# Fitting a minibinder to a DUF4136 domain-containing protein

A β-strand offers a partner backbone hydrogen bonds, but almost any sequence can make those. The chemical problem is to suit the surrounding side chains too, and at this site on the DUF4136 domain-containing protein from Hahella sp. CCB-MM4, they are a mixture of aromatic, acidic and basic groups. All structures and binding changes described here come from computation, not laboratory measurement.

Target sequence: MKRLKYSLLSMLLLGCSDEEYGFKPSDDVLANNYFEQYLKDAGIPYSKNPDGFFLSDKNNIERMRPLASKANEKVLSTSSVRISGECEESIVMSMIKDTDLIYDWSSDGDAAVIRTNKADADRANLLGIISIAKRDCTD

Starting binder, 68 residues: MEKLHIEIEGNPAVIYIEKDKKGKKWAVLKQTYKDGAEQLLKITPKQMEELLKAFAPEALERFRKLAQ

Predicted complex (target, then binder):
Amino acid sequence: MKRLKYSLLSMLLLGCSDEEYGFKPSDDVLANNYFEQYLKDAGIPYSKNPDGFFLSDKNNIERMRPLASKANEKVLSTSSVRISGECEESIVMSMIKDTDLIYDWSSDGDAAVIRTNKADADRANLLGIISIAKRDCTD
Amino acid sequence: MEKLHIEIEGNPAVIYIEKDKKGKKWAVLKQTYKDGAEQLLKITPKQMEELLKAFAPEALERFRKLAQ
Repeated sequence: MKRLKYSLLSMLLLGCSDEEYGFKPSDDVLANNYFEQYLKDAGIPYSKNPDGFFLSDKNNIERMRPLASKANEKVLSTSSVRISGECEESIVMSMIKDTDLIYDWSSDGDAAVIRTNKADADRANLLGIISIAKRDCTD
Repeated sequence: MEKLHIEIEGNPAVIYIEKDKKGKKWAVLKQTYKDGAEQLLKITPKQMEELLKAFAPEALERFRKLAQ
């Protein structure tokens, strides 16, 4: 509480345009995707540097830390689904766009792998989306 | 590159000096929290001295030698 009045950011009244202030939740792409969405939802403007840090004004850094922690909590319990074939990928991509799901869509050979938080996958009915795609693409 | 390893509020931090293309010195601090998240500060050496006076005064002389 007293330390919030004397935070790192309160020490500097004169800023340089080349100063950098930022956070990186982890090297996990899914965590970074959650963190980015949390920054957007909170209205915190940001950019990314080459090392993967999300940079913002010094006034925003204290607000960013709990959001980075929240993002890291999301990746403690994940589910992954594997999709193969252009037909299935097309249908899943079309349907997932109508959800608010945050995910990591990657490749494993010819297959696509979709990884997300387990509870969020359940809420978005990701397995239902996959089932529809598989049913519609067997014909 | 020479780096100063300290602790701020119970979290490990690393401080080092960078030079930009114009030769200006910057002090970089990277602090790692318990959940693995990292905080980055790239500020002037004078700003870093003010930070260390407030949060890790025992490291101030070591930082001044680093920043020479």

The binder's fourth strand pairs with the target, its Glu38, Leu40 and Lys42 making backbone hydrogen bonds to target Lys24, Gly22 and Glu20, respectively. Its third strand, the connecting loop and its first helix supply further contacts. Every mutation is in the binder, and each variant is compared with the parent sequence, meaning the best design up to that point.

## Glu2→Lys/Lys46→Glu/Ala54→Glu

What follows from changing charges at loop position 2 and first-helix positions 46 and 54? The predicted effect is positive, and all three mutations are carried forward. Positions 2 and 46 have no lasting contact with the target before or after, while Glu54 rests against target Met11 as alanine does. The contacts do not explain the gain, and no single mutation can take the credit.

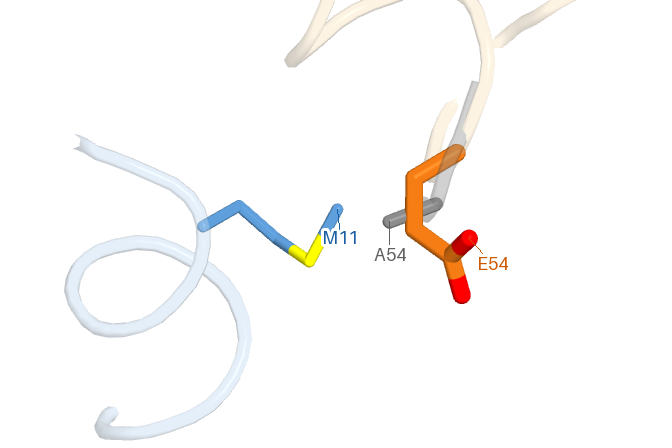
Ala54→Glu beside target Met11, with the old side chain gray, the new one orange and the target blue. Each close-up shows one of several predicted models, with close polar atoms joined by dashes; a bond that most other predictions lack is treated as absent in the text.

## Asp35→Leu/Gln47→Val/Phe55→Tyr

How does a loop leucine fare together with valine and tyrosine in the first helix? The modelled interface deteriorates, so the parent sequence stays. Leu35 gives up the hydrogen bond to target Ser69 and lies against target Asn72 and Glu73. Val47 loses the hydrogen bond to target Glu19, and Tyr55 leaves target Ser7, Leu8 and Met11. The binder also shifts, and its Lys30 loses a salt bridge to target Asp51, so blame cannot be apportioned.

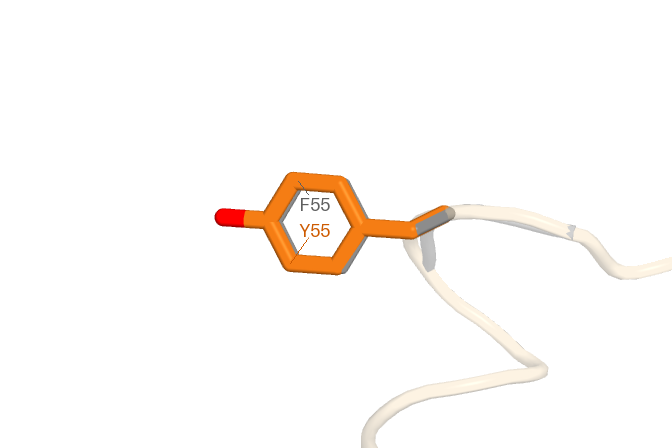
Phe55→Tyr, with the old binder laid onto the new pose and no target residue near enough to draw.

## Glu9→Lys

Does reversing the charge at loop position 9 matter? The mutation is predicted to be neutral and is not kept. Glutamate has no consistent partner on the target, whereas lysine hydrogen-bonds to the backbone of target Tyr6. Such a bond may do little more than replace one with water.

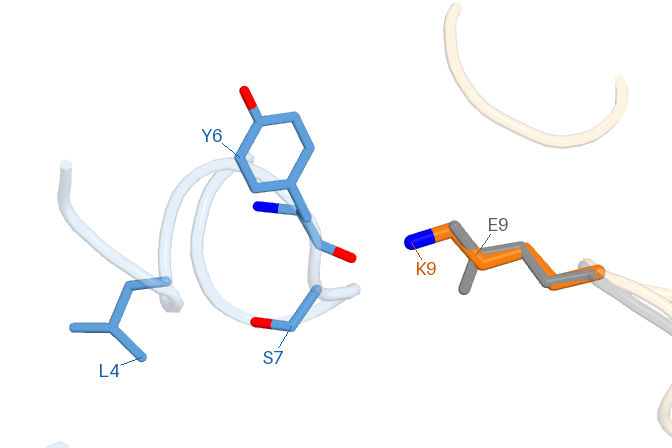
Glu9→Lys with target Leu4, Tyr6 and Ser7.

## Ala37→Val

What does a branched side chain do at position 37 in the fourth strand? The modelled interface improves, and Val37 joins the parent sequence. Alanine touches target Pro25, while valine reaches target Phe23, Arg65 and Ala68. Although binder Tyr33 loses contact with target Phe23, the two extra methyl groups probably fill the space between the target's strand and helix more fully.

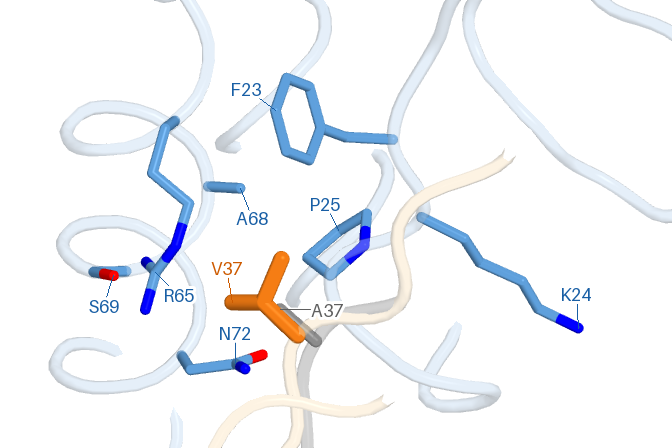
Ala37→Val among target residues including Phe23, Pro25, Arg65 and Ala68.

## Asp35→Glu

What if the loop's acidic side chain grows by one methylene? The predicted effect is strongly negative, and aspartate stays. In the parent sequence, Asp35 forms a salt bridge with target Arg65, a hydrogen bond to target Ser69 and a backbone hydrogen bond to target Asn72. With glutamate, the binder cannot be placed reliably. Since the charge is unchanged, this network seems to depend on side-chain length.

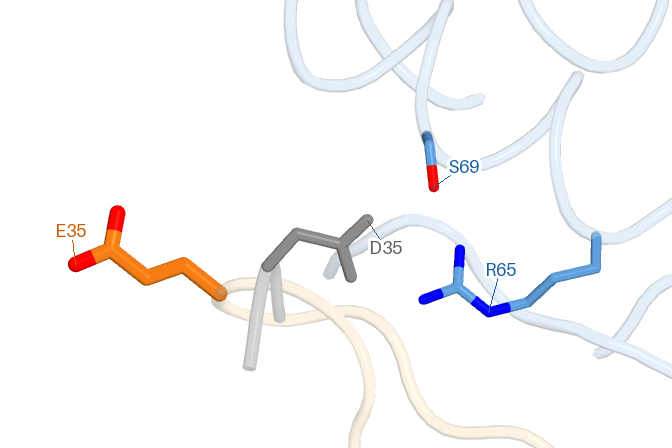
Asp35→Glu laid onto the earlier design's pose, beside target Arg65 and Ser69.

## Gln39→Tyr

How is an aromatic ring received at position 39 in the fourth strand? The variant is level with the parent sequence by the score and is set aside. Tyrosine keeps glutamine's contact with target Phe23 and adds target Leu9 and Ile61, while binder Phe55 gains target Leu8. Broader contact alone does not ensure a better prediction.

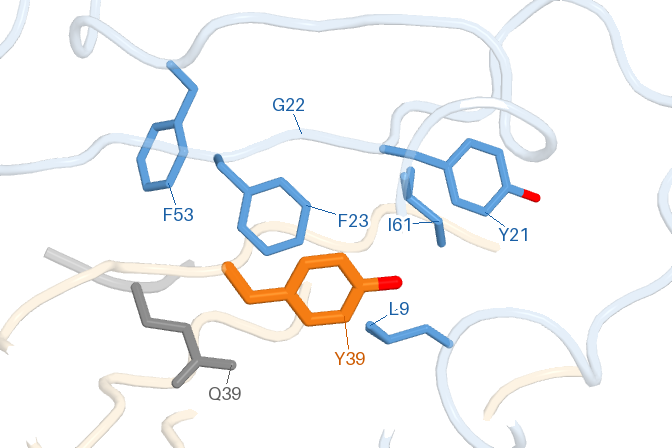
Gln39→Tyr with target residues including Leu9, Phe23 and Ile61.

## Tyr33→Trp/Glu38→Arg/Leu40→Gln

What comes of a larger ring in the third strand, combined with arginine and glutamine in the fourth? The variant is far inferior by the score and is dropped. Trp33 still meets target Arg65, and positions 38 and 40 keep their backbone bonds and their contact with target Phe53. Arg38 gains a salt bridge to target Asp27 but approaches the like charge of target Lys24, and Gln40 adds a hydrogen bond to target Glu20. Binder Lys30 loses target Phe53. Repulsion or poorer nonpolar cover of that ring could contribute, but neither is isolated.

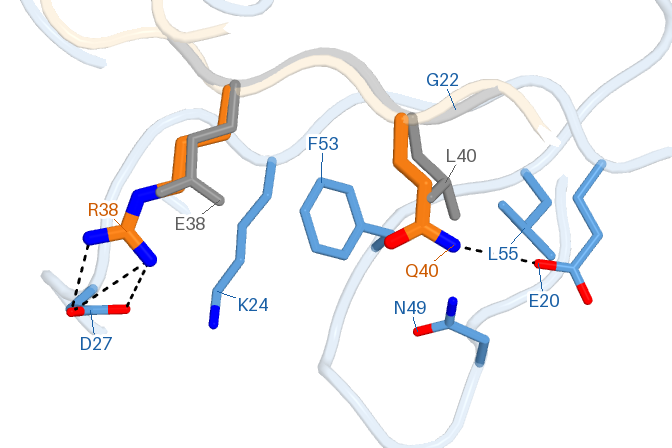
Glu38→Arg/Leu40→Gln with target residues including Glu20, Lys24, Asp27 and Phe53.

## Lys42→Ile

What happens when position 42 in the fourth strand turns hydrophobic? The mutation is predicted to be highly deleterious and is discarded. Lys42 pairs with the backbone of target Glu20 and lies against that residue, whereas the variant has no dependable placement. Isoleucine generally suits strands, so the loss may reflect a need for lysine's reach or charge beside an acidic stretch.

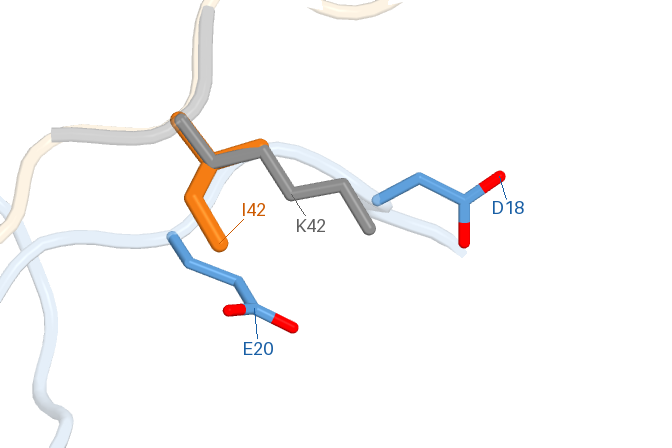
Lys42→Ile laid onto the earlier design's pose, near target Asp18 and Glu20.

## Val37→Asn

How does a polar side chain of similar size compare at strand position 37? The modelled interface deteriorates sharply, and valine remains. Asparagine loses target Phe23, Arg65 and Ala68 and touches target Pro25, as alanine does. Its amide is probably costly to strip of water in a spot that suits nonpolar packing.

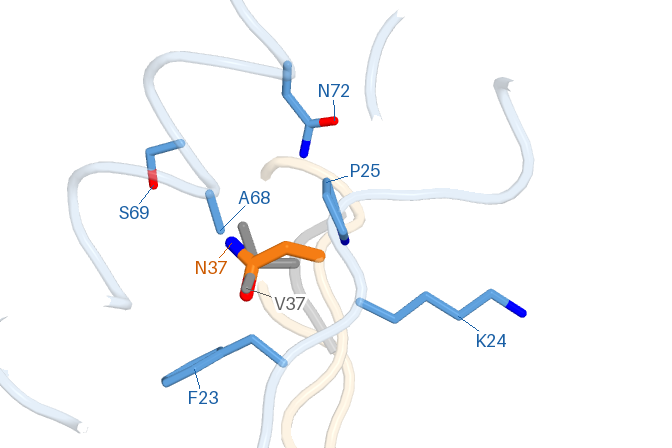
Val37→Asn near target Phe23, Pro25 and Ala68, with the old binder laid onto the new pose.

## Lys30→Trp

What is the effect of tryptophan at position 30 in the third strand? It is predicted to be deleterious, so lysine stays. Tryptophan touches both of lysine's partners, target Asp51 and Phe53, but cannot form the salt bridge to the aspartate. Added bulk apparently does not make up for the missing charge.

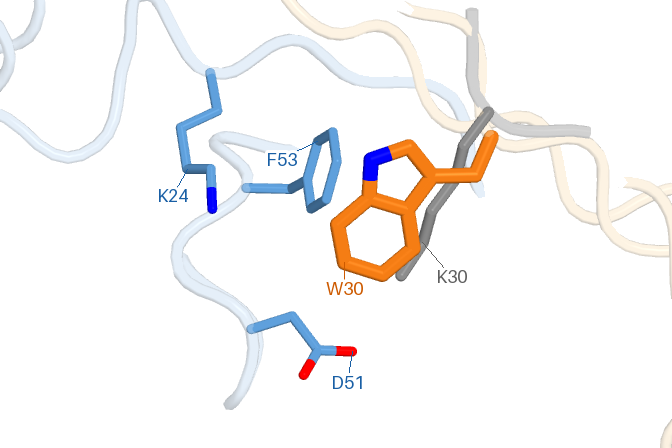
Lys30→Trp with target Lys24, Asp51 and Phe53.

## Lys30→Arg

And arginine at the same position? The predicted effect is neutral, leaving the parent sequence unchanged. Arginine stays against target Phe53, though the salt bridge to target Asp51 is absent. This suggests that a positive charge in the neighborhood matters more than that particular ion pair.

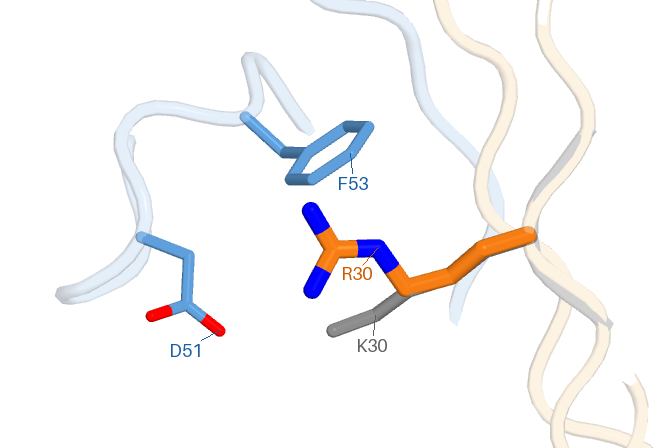
Lys30→Arg near target Asp51 and Phe53, with the old binder laid onto the new pose.

## Gln39→Ala

What if strand position 39 is trimmed to a methyl group? The modelled interface holds about steady, and the mutation is not adopted. Alanine touches target Phe23 just as glutamine does. With tyrosine also neutral, side-chain size seems to matter little here.

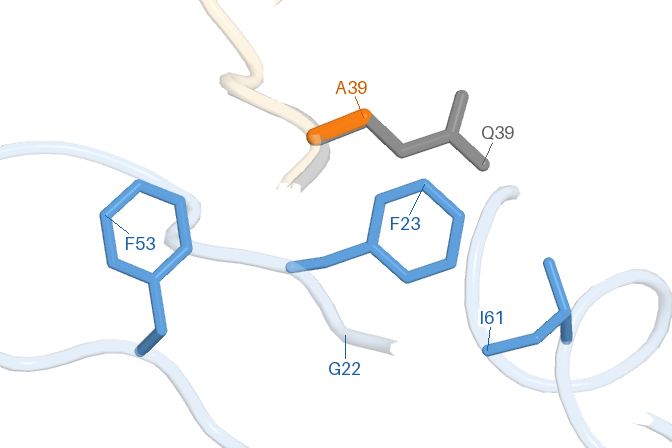
Gln39→Ala with target Gly22, Phe23, Phe53 and Ile61.

## Glu38→Lys

How does a lone charge reversal at strand position 38 fare? It is predicted to be neutral, and glutamate is retained. Lysine preserves the backbone bond to target Lys24 and the contact with target Phe53, adding a salt bridge to target Asp27. Positive charge here is therefore unlikely, by itself, to explain the result of the Arg38 combination.

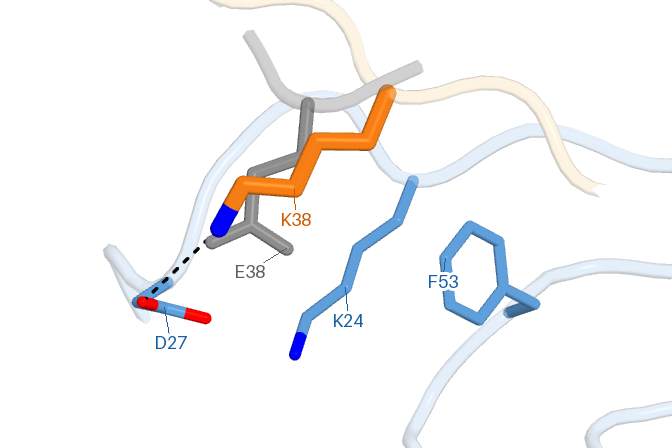
Glu38→Lys with target Lys24, Asp27 and Phe53.

## Asp35→Asn

What does exchanging the loop's carboxylate for an amide do? The variant is far inferior by the score and is rejected. Its position on the target is uncertain, so no counterpart to aspartate's bonds with target Arg65, Ser69 and Asn72 can be identified. Asparagine keeps the length and glutamate the charge, so this arrangement appears to need both.

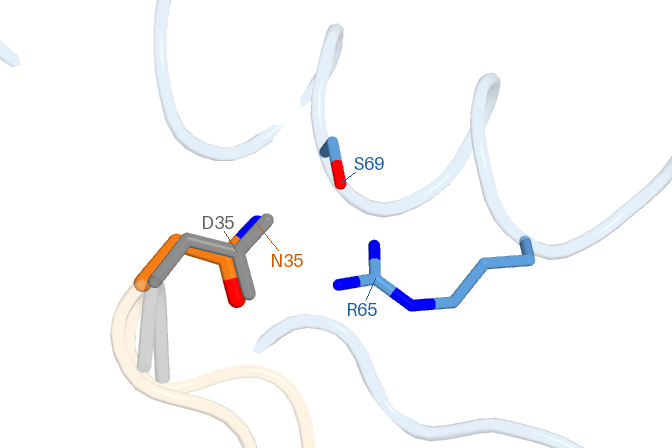
Asp35→Asn laid onto the earlier design's pose, beside target Arg65 and Ser69.

## Tyr33→Met/Glu38→Asp/Leu40→Val

What results from smaller side chains across the third and fourth strands? The predicted effect is strongly negative, and none is kept. Met33 loses target Arg65, Asp38 only grazes target Lys24 and Pro25, and Val40 pairs with target Lys24 instead of Gly22. In the shifted binder, Lys30 also loses target Phe53, and Asp35 its backbone bond to target Asn72. The strand seems to slip out of register, though which mutation causes this is unresolved.

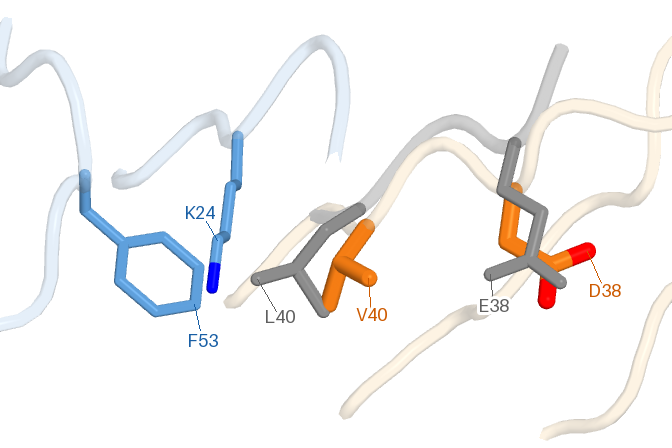
Glu38→Asp/Leu40→Val near target Lys24 and Phe53, with the old binder laid onto the new pose.

## Trp26→Arg

How does a cation compare with an aromatic ring at position 26 in the third strand? The two are about equal by the score, and tryptophan stays. Arginine trades packing against target Asp18 and Glu19 for a hydrogen bond to the former's backbone and a salt bridge to target Glu20. Binder Phe55 gains target Lys2 while binder Lys30 loses target Phe53, so gains and losses may cancel.

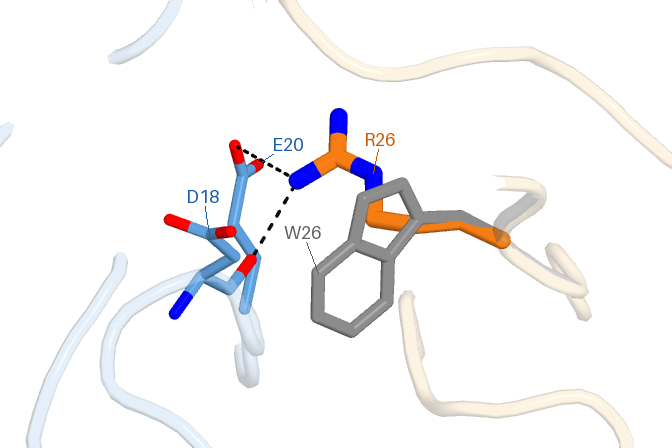
Trp26→Arg near target Asp18 and Glu20, with the old binder laid onto the new pose.

## Lys42→Ser

What about a small polar residue at strand position 42? The modelled interface deteriorates severely, and lysine is kept. Its backbone pairing and packing with target Glu20 give way to a complex too uncertain to interpret. Taken with isoleucine, serine points to a need for length, positive charge or both.

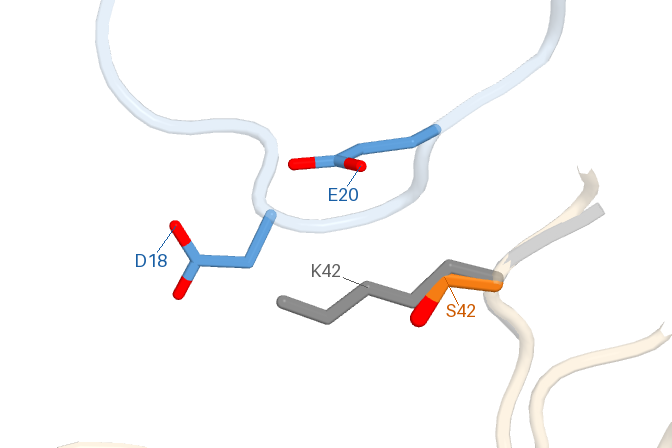
Lys42→Ser laid onto the earlier design's pose, near target Asp18 and Glu20.

## Lys30→Glu

What happens with an acid at strand position 30? The mutation is predicted to be highly deleterious and is left behind. Lysine engages target Asp51 and Phe53, but the variant finds no trustworthy orientation. Repulsion from that aspartate would fit the series, in which positive side chains fare best, an uncharged one worse and a negative one worst.

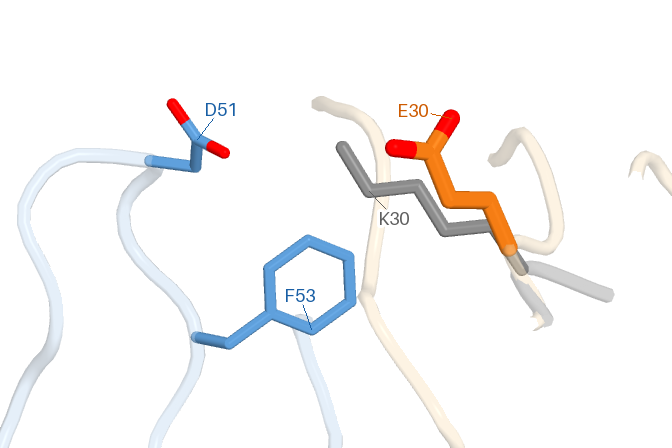
Lys30→Glu laid onto the earlier design's pose, beside target Asp51 and Phe53.

## Gln31→Met

Does methionine at position 31 in the third strand make a difference? The variant is superior by the score, and Met31 is carried forward. Neither side chain maintains contact with the target, so the contacts leave this gain unexplained. An effect on the binder's own sheet is one possibility.

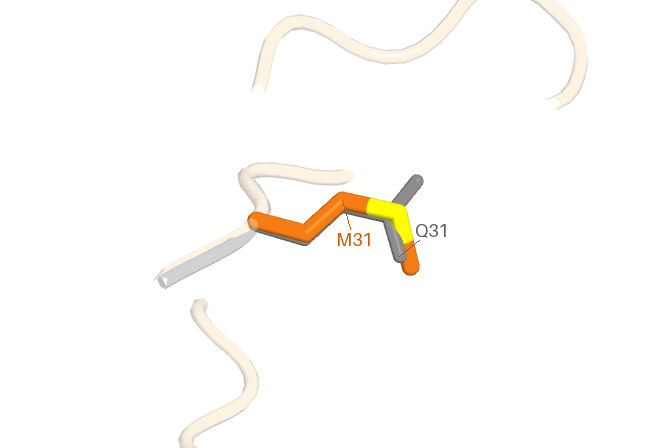
Gln31→Met, with the old binder laid onto the new pose and no target residue near enough to draw.

## What the predictions favor

The best design carries Glu2→Lys/Gln31→Met/Ala37→Val/Lys46→Glu/Ala54→Glu. It is far superior to the start by the score, and its interface is predicted with confidence.

Final sequence: MKKLHIEIEGNPAVIYIEKDKKGKKWAVLKMTYKDGVEQLLKITPEQMEELLKEFAPEALERFRKLAQ

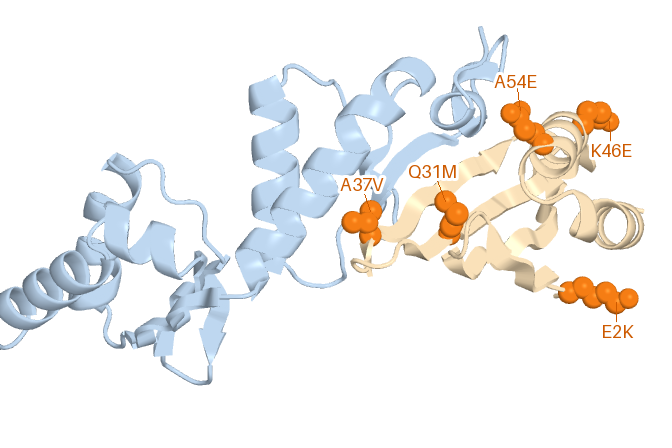
The final complex, with the target pale blue, the binder pale orange and side chains that differ from the start as orange spheres.

The predictions favor a binder strand held in register, with positions 38, 40 and 42 bonded to the backbone of target Lys24, Gly22 and Glu20. Around it, they favor aspartate at 35 for target Arg65 and Ser69, a compact hydrophobe such as valine at 37 for target Phe23 and Ala68, lysine or arginine at 30 near target Asp51 and Phe53, and lysine at 42 against target Glu20.

Binder Tyr33, Leu40, Gln47 and Phe55 are reasonable to retain, although they are changed only in combinations, and the contacts of binder Leu41 and Ile43 with target Tyr21 remain untested. Met31 and the Lys2/Glu46/Glu54 group are favored for reasons the contacts do not reveal, while binder positions 9, 26, 38 and 39 tolerate the single mutations tried.

The changes to avoid in the binder, by these predictions, are lengthening or neutralizing Asp35, placing a polar amide at 37, removing or reversing the charge at 30, substituting a shorter uncharged residue at 42, and combining mutations that displace the paired strand.